The starting design was a nanobody (VHH) modelled against an RNA polymerase alpha subunit C-terminal domain-containing protein from Phocaeicola.

Target sequence: MGIVEKKLRTMAIRALCQGGFMKVNWCMRNEVKYTIESINVEVLIGTPDEDFKKYRGVGDKVLVEILKIRDKVKSLYNYD

Starting nanobody: QVQLQESGGGLEQPGGSLRLSCATSGVTSSIFLIGWYRQAPGKQRELVATFTRSGREVYADFVEGRFTISRDNAKNTVYLQMNGLRPEDTAVYYCHAARRDSSTRKFYHYWGQGTQVTVSS

Backbone model:
Amino acid sequence: MGIVEKKLRTMAIRALCQGGFMKVNWCMRNEVKYTIESINVEVLIGTPDEDFKKYRGVGDKVLVEILKIRDKVKSLYNYD
Amino acid sequence: QVQLQESGGGLEQPGGSLRLSCATSGVTSSIFLIGWYRQAPGKQRELVATFTRSGREVYADFVEGRFTISRDNAKNTVYLQMNGLRPEDTAVYYCHAARRDSSTRKFYHYWGQGTQVTVSS
């Protein structure tokens, strides 16, 4: 994952947390690492794509990263 | 293949109450979310409240306990009881359903036509 994609993914995770779709925990060491504590699965999967843009910092590029996370969640929870 | 019909909107005073109804019909068996969004002029559409398949109720933070989602499964109808209405609740309220087709595994979104709620001082 390149540096630009890593920044976009971080922004996507922050937006999803801000919107109440997931909760995360931070690692305490020198490395900043997300550990996802909980996901509001049905709401994340059932939210129309364009509705994510209401959250701060979510433009077209960040939206793409949100939808990648959603697709991973769909697969993980057997929705795809 | 899913039809949603809202009713119950209208004009109310601040502090008043309204009850919105959403009648559902069509292929409803694979709906996994059903609930309410709203959109005020010039603003983005936002979630108000929704039911999950398991019956868990999810509310937006701005609801602050004032609205209650409920359903009558015998009538295929979902309700939004709105109490303590404020001018900022003025919006078109849309019933929304999310469905997963088990055969194609695709996700579909269905929207009603909307019902206007106006709260004026």
């Amino acid at each position: 994952m390149g540096i630009v994609e890593k920044k976009l993914r971080t922004m996507a995770i922050r937006a999803l947390c801000q919107g109440g779709f997931m909760k995360v925990n931070w690692c305490m060491r020198n490395e900043v690492k997300y550990t996802i504590e909980s996901i509001n699965v049905e709401v994340l999967i059932g939210t129309p794509d364009e509705d994510f843009k209401k959250y701060r910092g979510v433009g077209d590029k960040v939206l793409v990263e949100i939808l990648k996370i959603r697709d991973k969640v769909k697969s993980l929870y057997n929705y795809d | 293949q899913v039809q949603l019909q809202e009713s119950g909107g209208g004009l109310e005073q601040p502090g008043g109450s309204l009850r919105l109804s959403c009648a559902t019909s069509g292929v409803t068996s694979s709906i996994f979310l059903i609930g309410w969004y709203r959109q005020a002029p010039g603003k983005q559409r936002e979630l108000v409240a929704t039911f999950t398949r398991s019956g868990r109720e999810v509310y937006a933070d701005f609801v602050e306990g004032r609205f209650t989602i409920s359903r009558d499964n015998a009538k295929n109808t979902v309700y939004l009881q709105m109490n303590g209405l404020r001018p900022e609740d003025t919006a078109v309220y849309y019933c929304h359903a999310a469905r997963r087709d088990s055969s194609t595994r695709k996700f579909y979104h269905y929207w009603g036509q909307g019902t206007q709620v106006t709260v004026s001082s």

All structures and outcomes described here were computed, and none was measured in an experiment. Numbering is sequential along each chain rather than by an antibody scheme. Mutations always refer to the binder, and each trial was compared with the parent, the best design up to that point.

The nanobody sat across the target helix bearing E42, V43, I45 and G46. In CDR1, F32 and L33 covered this helix, while in CDR2, T52 and R56 met target E42 and V58 met target V43. CDR3 ran from target P48 to the C-terminal Y79 and D80. The framework also took part, with R45 and E46 forming salt bridges to target D51 and K54, respectively.

## Trial 1: R105M

In CDR3, R105 rested against target D80. With methionine in its place, computed binding was essentially unchanged, and the parent was kept. M105 found no steady partner, and binder F107 lost contact with target Y79. The positive charge at this position therefore seemed to contribute little.

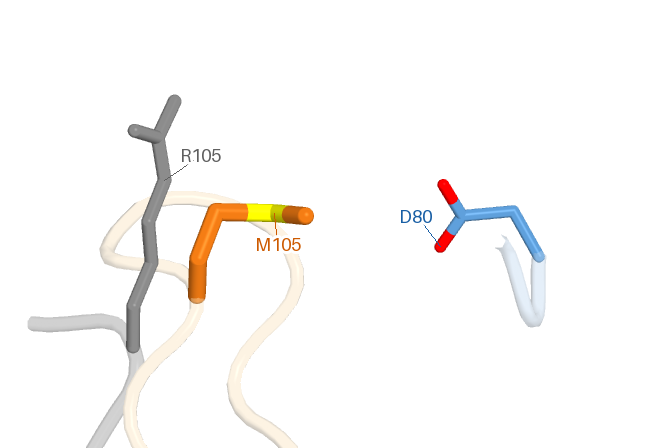
R105M near target D80, with the old side chain in gray, the new one in orange and target residues in blue. Only one of the repeated predictions is pictured each time, with dashes for its possible hydrogen bonds; the description keeps to bonds found in a majority of the models.

## Trial 2: S54N

S54 in CDR2 had no steady contact with the target. Asparagine raised computed binding, and the variant became the parent. N54 only brushed target E42, while binder R56 gained packing against target I39. A small adjustment of the loop may have mattered more than the new side chain's own contact.

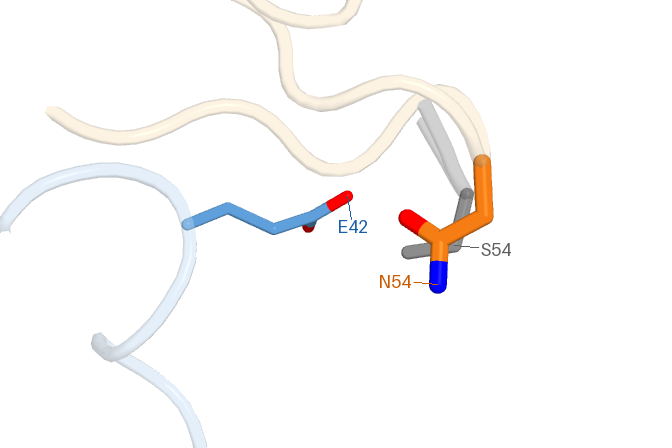
S54N shown with target E42.

## Trial 3: L33R/T50V/R100Y

L33 in CDR1 packed against target E42, V43 and G46, and T50 in CDR2 grazed target V43. R100 in CDR3 lay against target Y79 and hydrogen-bonded to its backbone. Computed binding fell sharply, and the variant could not be placed reliably on the target. A long, charged arginine may fit poorly on the largely nonpolar patch that L33 covered, although the three effects could not be separated.

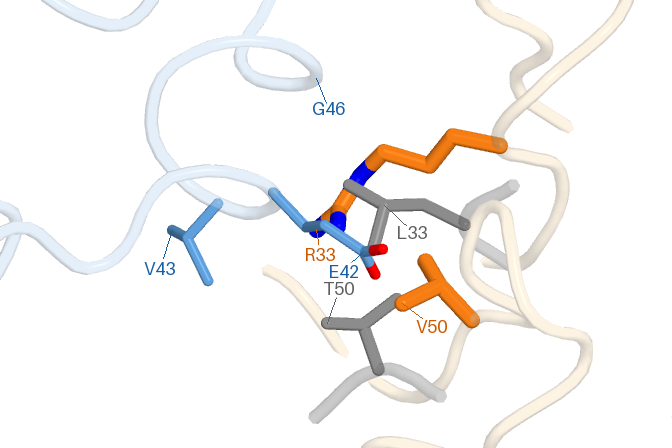
L33R and T50V with target E42, V43 and G46.

## Trial 4: R53S/R56N/A98D

In CDR2, R53 formed a salt bridge with target E42 and touched Y79, while R56 packed against target I39 and hydrogen-bonded to its backbone. A98 in CDR3 sat against target G46. Together the mutations lowered computed binding.

S53 and the unchanged N54 hydrogen-bonded to target E42, N56 had no steady contact, and D98 stayed against target G46. Binder F32 gained contact with target Y79 as F107 lost it, and L33 left target V43. The cost may have come from this rearranged packing or from pressing a carboxylate against a glycine that offers no compensating charge.

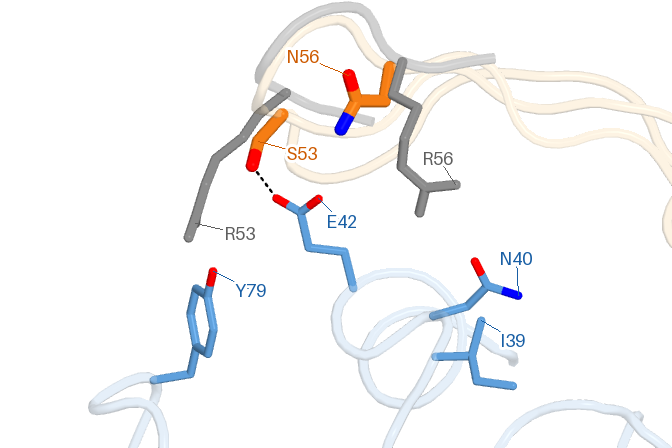
R53S and R56N with target I39, N40, E42 and Y79.

## Trial 5: R56D/R100Y/D101S

R56 and R100 each held a backbone hydrogen bond and a packing contact, with target I39 and Y79, respectively. D101 in CDR3 had no steady partner. Computed binding went down, and the binding mode became uncertain. Aspartate at position 56 could be repelled by nearby target E42, but R100Y, shared with trial 3, was also a candidate.

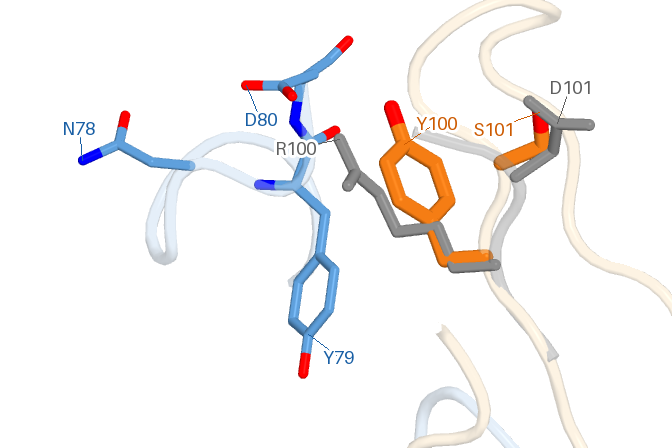
R100Y and D101S beside target N78, Y79 and D80.

## Trial 6: R56E/V58L/A98N

R56 contacted target I39, V58 packed against target V43, and A98 lay on target G46. The result was a large drop in computed binding, with no dependable model of the complex. The variant again brought an acid near target E42, and it enlarged two side chains that faced the helix. Either repulsion or crowding could have been responsible.

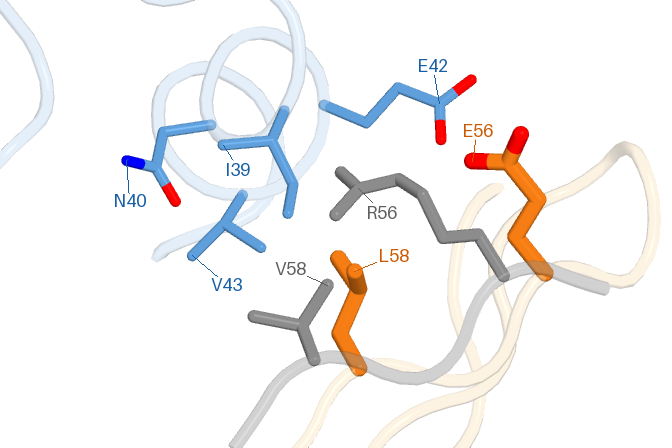
R56E and V58L with target I39, N40, E42 and V43.

## Trial 7: F32I/T52E/F107P

F32 covered target E42, I45 and G46, T52 packed against target E42, and F107 in CDR3 lay against target I45, K74 and Y79. Computed binding went far down, leaving the nanobody's position unresolved. Both aromatic rings on target I45 had been removed and a glutamate introduced beside target E42. Proline may also have distorted CDR3, so no single cause could be assigned.

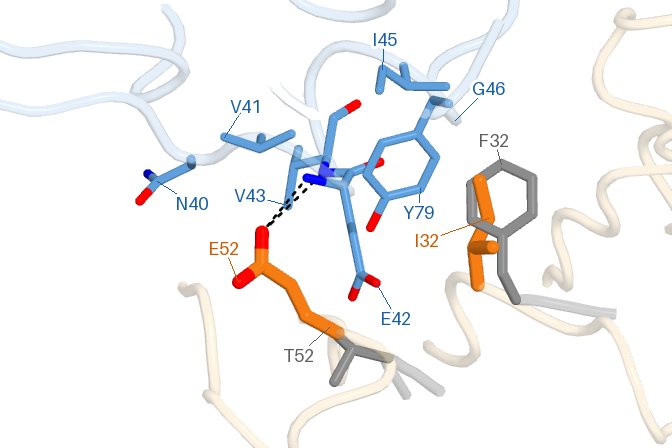
F32I and T52E with target residues including E42, I45, G46 and Y79.

## Trial 8: T52S/R56T/R100H

T52 touched target E42 without a hydrogen bond, R56 engaged target I39, and R100 engaged target Y79. This combination produced a large rise in computed binding and became the parent.

S52 kept the packing against target E42 and added a hydrogen bond to it. T56 only skimmed target N40, and H100 preserved both the packing and the backbone hydrogen bond at target Y79. Elsewhere, binder N54 gained a backbone hydrogen bond with target E42, binder T50 and E46 packed against target V43 and K54, respectively, and binder Y37 left target P48. Smaller side chains may have let CDR2 settle around the target glutamate, though the gain belonged to the set as a whole.

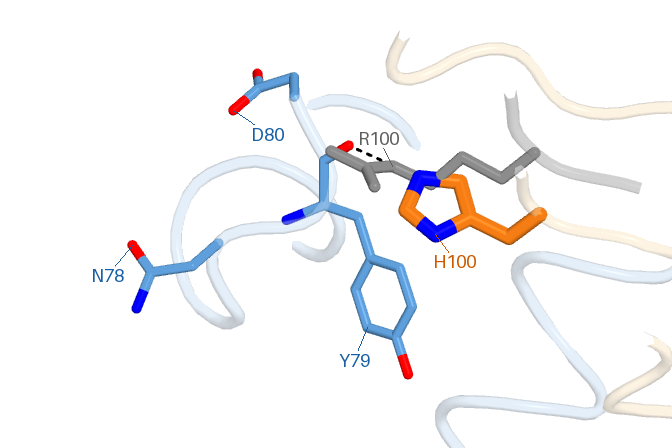
R100H beside target N78, Y79 and D80.

## Trial 9: S52H

S52 packed against target E42 and hydrogen-bonded to it. Histidine alone sent computed binding steeply down, and no reliable complex emerged. Although histidine can donate a hydrogen bond, its ring was probably too large for a site that had accommodated serine and threonine.

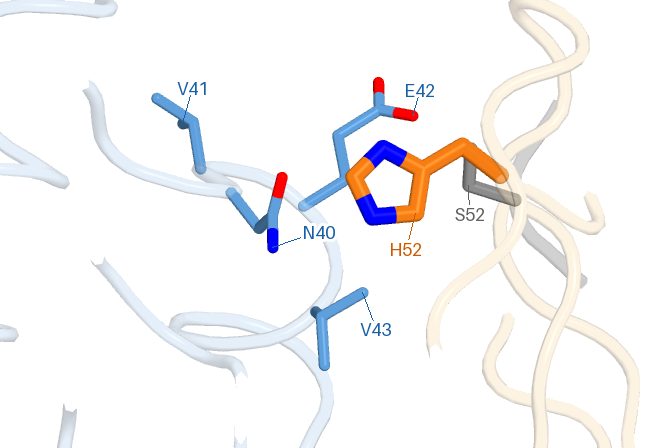
S52H with target N40, V41, E42 and V43.

## Trial 10: F32T

The ring of F32 spanned target E42, I45 and G46. With threonine there, computed binding dropped greatly and the docking became uncertain. Glycine leaves a shallow, exposed patch on a helix, and a short polar side chain probably could not cover both that patch and target I45.

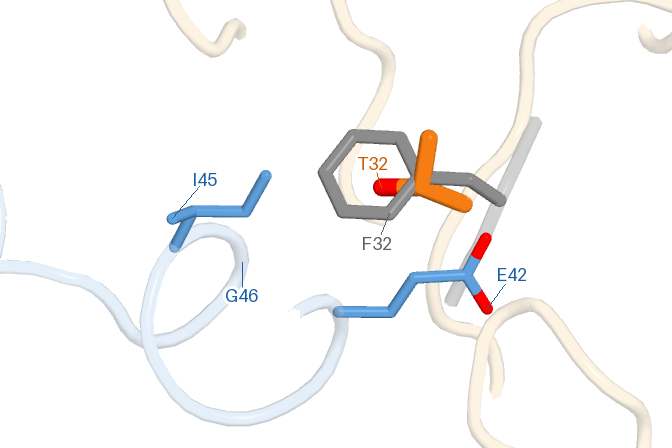
F32T superposed on the parent's pose, with target E42, I45 and G46.

## Trial 11: H96T

H96, at the base of CDR3, packed against target P48. This single mutation caused a large fall in computed binding, and the variant had no well-defined placement. Flat rings pack well against proline, and threonine probably lacked the shape and reach to do the same.

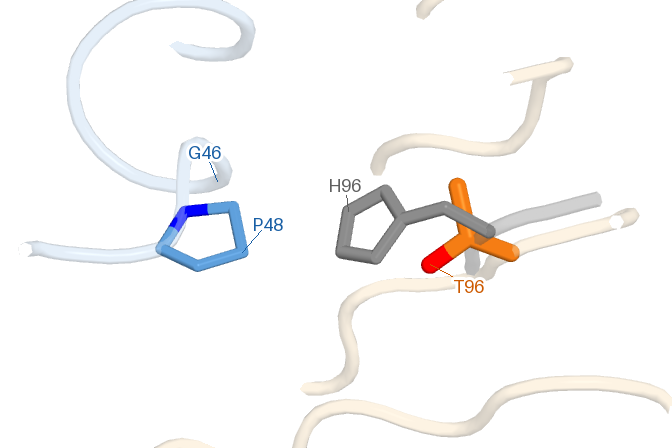
H96T with target G46 and P48.

## Trial 12: S52T/H100Q/F107R

S52 hydrogen-bonded to target E42, H100 held target Y79, and F107 packed against target I45, K74 and Y79. Computed binding was far lower, with no trustworthy arrangement of the two chains. Earlier parents had tolerated T52, which made the CDR3 mutations the likelier causes. F107R in particular replaced a hydrophobic ring with a positive charge near target K74.

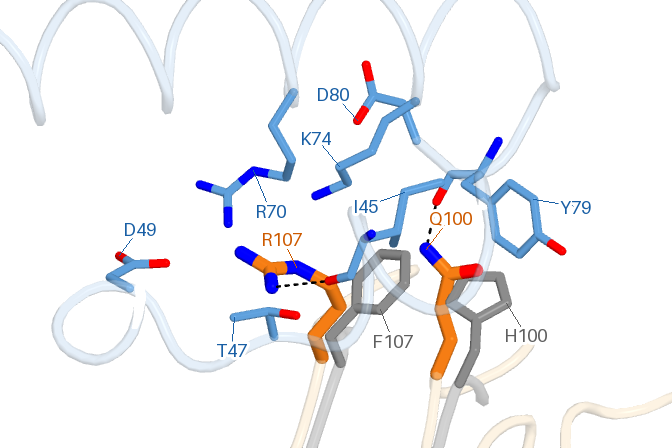
H100Q and F107R with target residues including I45, K74, Y79 and D80.

## Trial 13: N54S/E57I/R105K

In CDR2, N54 made a backbone hydrogen bond with target E42, and E57 had no steady contact. R105 packed against target D80 and hydrogen-bonded to its backbone. Computed binding went up, and all three mutations were carried forward.

S54, the starting residue restored, kept the backbone hydrogen bond and added another to target E42. I57 remained out of contact, and K105 kept only the packing against target D80. Binder R53 lost its salt bridge and backbone hydrogen bond with target E42. Serine may have suited the remodelled loop better, and removing E57 may have eased repulsion from this acidic site, but neither mutation was tested alone on this parent.

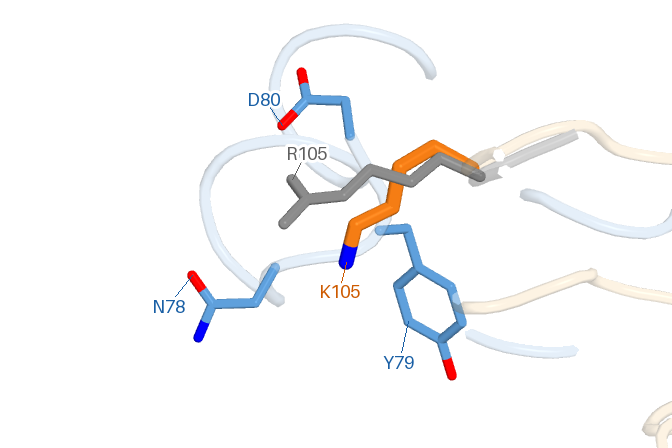
R105K beside target N78, Y79 and D80.

## Trial 14: R53N/H96Y/H109I

R53 now only grazed target E42. In CDR3, H96 packed against target P48, and H109 against target G46 and P48. A steep decline in computed binding followed, and the complex could not be modelled with confidence. Changing both histidines probably disturbed the fit around the proline, in line with trial 11, although R53N could have contributed.

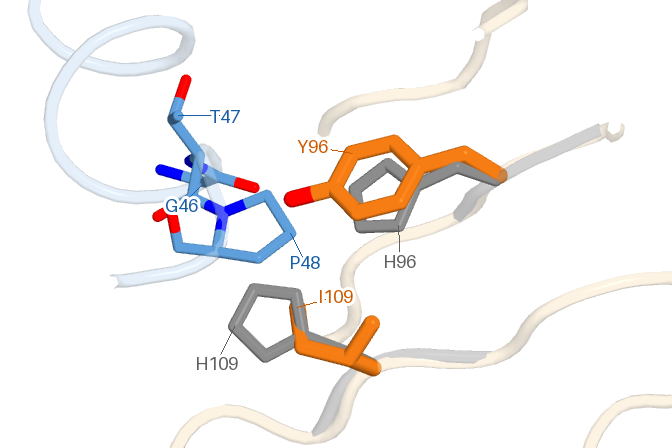
H96Y and H109I superposed on the parent's pose, with target G46, T47 and P48.

## Trial 15: L33F/S52R/K105R

L33 lay on target E42, V43 and G46, S52 hydrogen-bonded to target E42, and K105 touched target D80. Computed binding decreased markedly, and no convincing binding mode was found. Earlier parents had carried R105, so crowding at positions 33 and 52 was the more plausible explanation. Arginine could in principle pair with target E42 but, like histidine, probably lacked room.

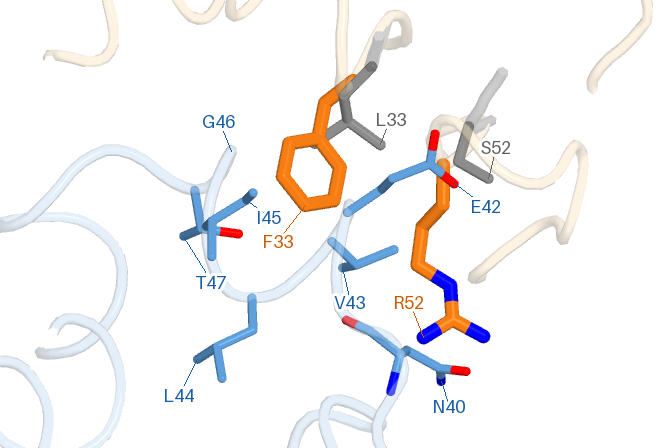
L33F and S52R superposed on the parent's pose, with target residues including E42, V43 and G46.

## Trial 16: S52G/R53Q/F107Y

S52 hydrogen-bonded to target E42, R53 brushed the same residue, and F107 packed against target I45, K74 and Y79. Computed binding went down by a wide margin, and the parent was retained.

G52 lost the hydrogen bond and made only marginal contact, while Q53 formed a backbone hydrogen bond with target E42. Y107 kept the ring's packing and added a hydrogen bond to the backbone of target Y79, and binder T56 left target N40. The loss of the serine hydroxyl, together with glycine's flexibility, may have outweighed the new bonds.

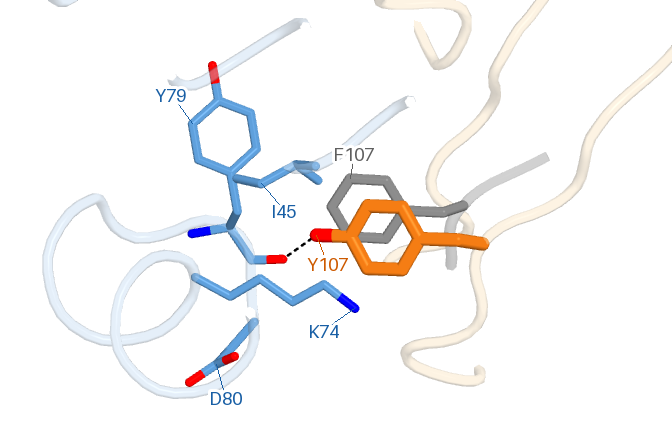
F107Y with target I45, K74, Y79 and D80.

## The final design

The best design came from trial 13 and differed from the start by T52S/R56T/E57I/R100H/R105K. Its computed binding was far higher, and its interface was predicted with confidence.

Final nanobody: QVQLQESGGGLEQPGGSLRLSCATSGVTSSIFLIGWYRQAPGKQRELVATFSRSGTIVYADFVEGRFTISRDNAKNTVYLQMNGLRPEDTAVYYCHAARHDSSTKKFYHYWGQGTQVTVSS

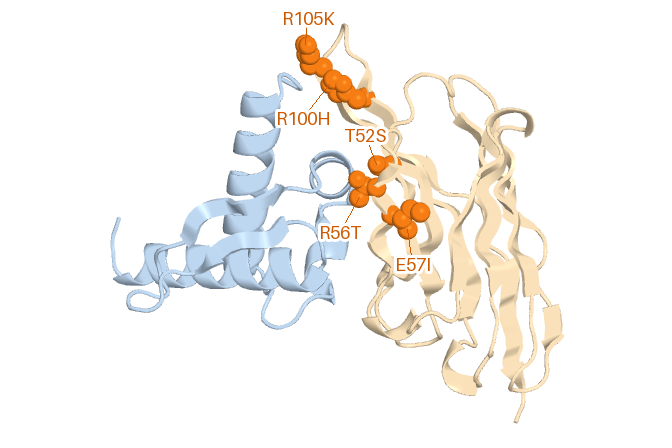
The final complex, with the target in pale blue, the binder in pale orange and side chains that differ from the start as orange spheres.

## What the target wants from a binder

The predictions favored small hydrogen-bond donors around target E42, supplied by binder S52 and S54, with a compact T56 nearby. They also favored close, largely nonpolar coverage of target V43, I45 and G46 by binder F32, L33, T50, V58 and A98. Target P48 was met by the rings of binder H96, H109 and W111. Toward the target's C-terminus, binder F107 bridged I45, K74 and Y79, while H100 held the Y79 backbone. The framework salt bridges from R45 and E46 to target D51 and K54 were present in both the starting and final designs but were never tested, and binder position 105 appeared permissive.

The clearest changes to avoid, each supported by a single mutation, were a bulky residue at binder position 52 and replacement of the F32 or H96 ring with a small polar side chain. Evidence from combined mutations also argued, less firmly, against acids near target E42, larger residues at binder positions 33 and 98, and loss of the ring at 107. Overall, predicted binding appeared to depend more on a close fit than on adding charges or hydrogen bonds.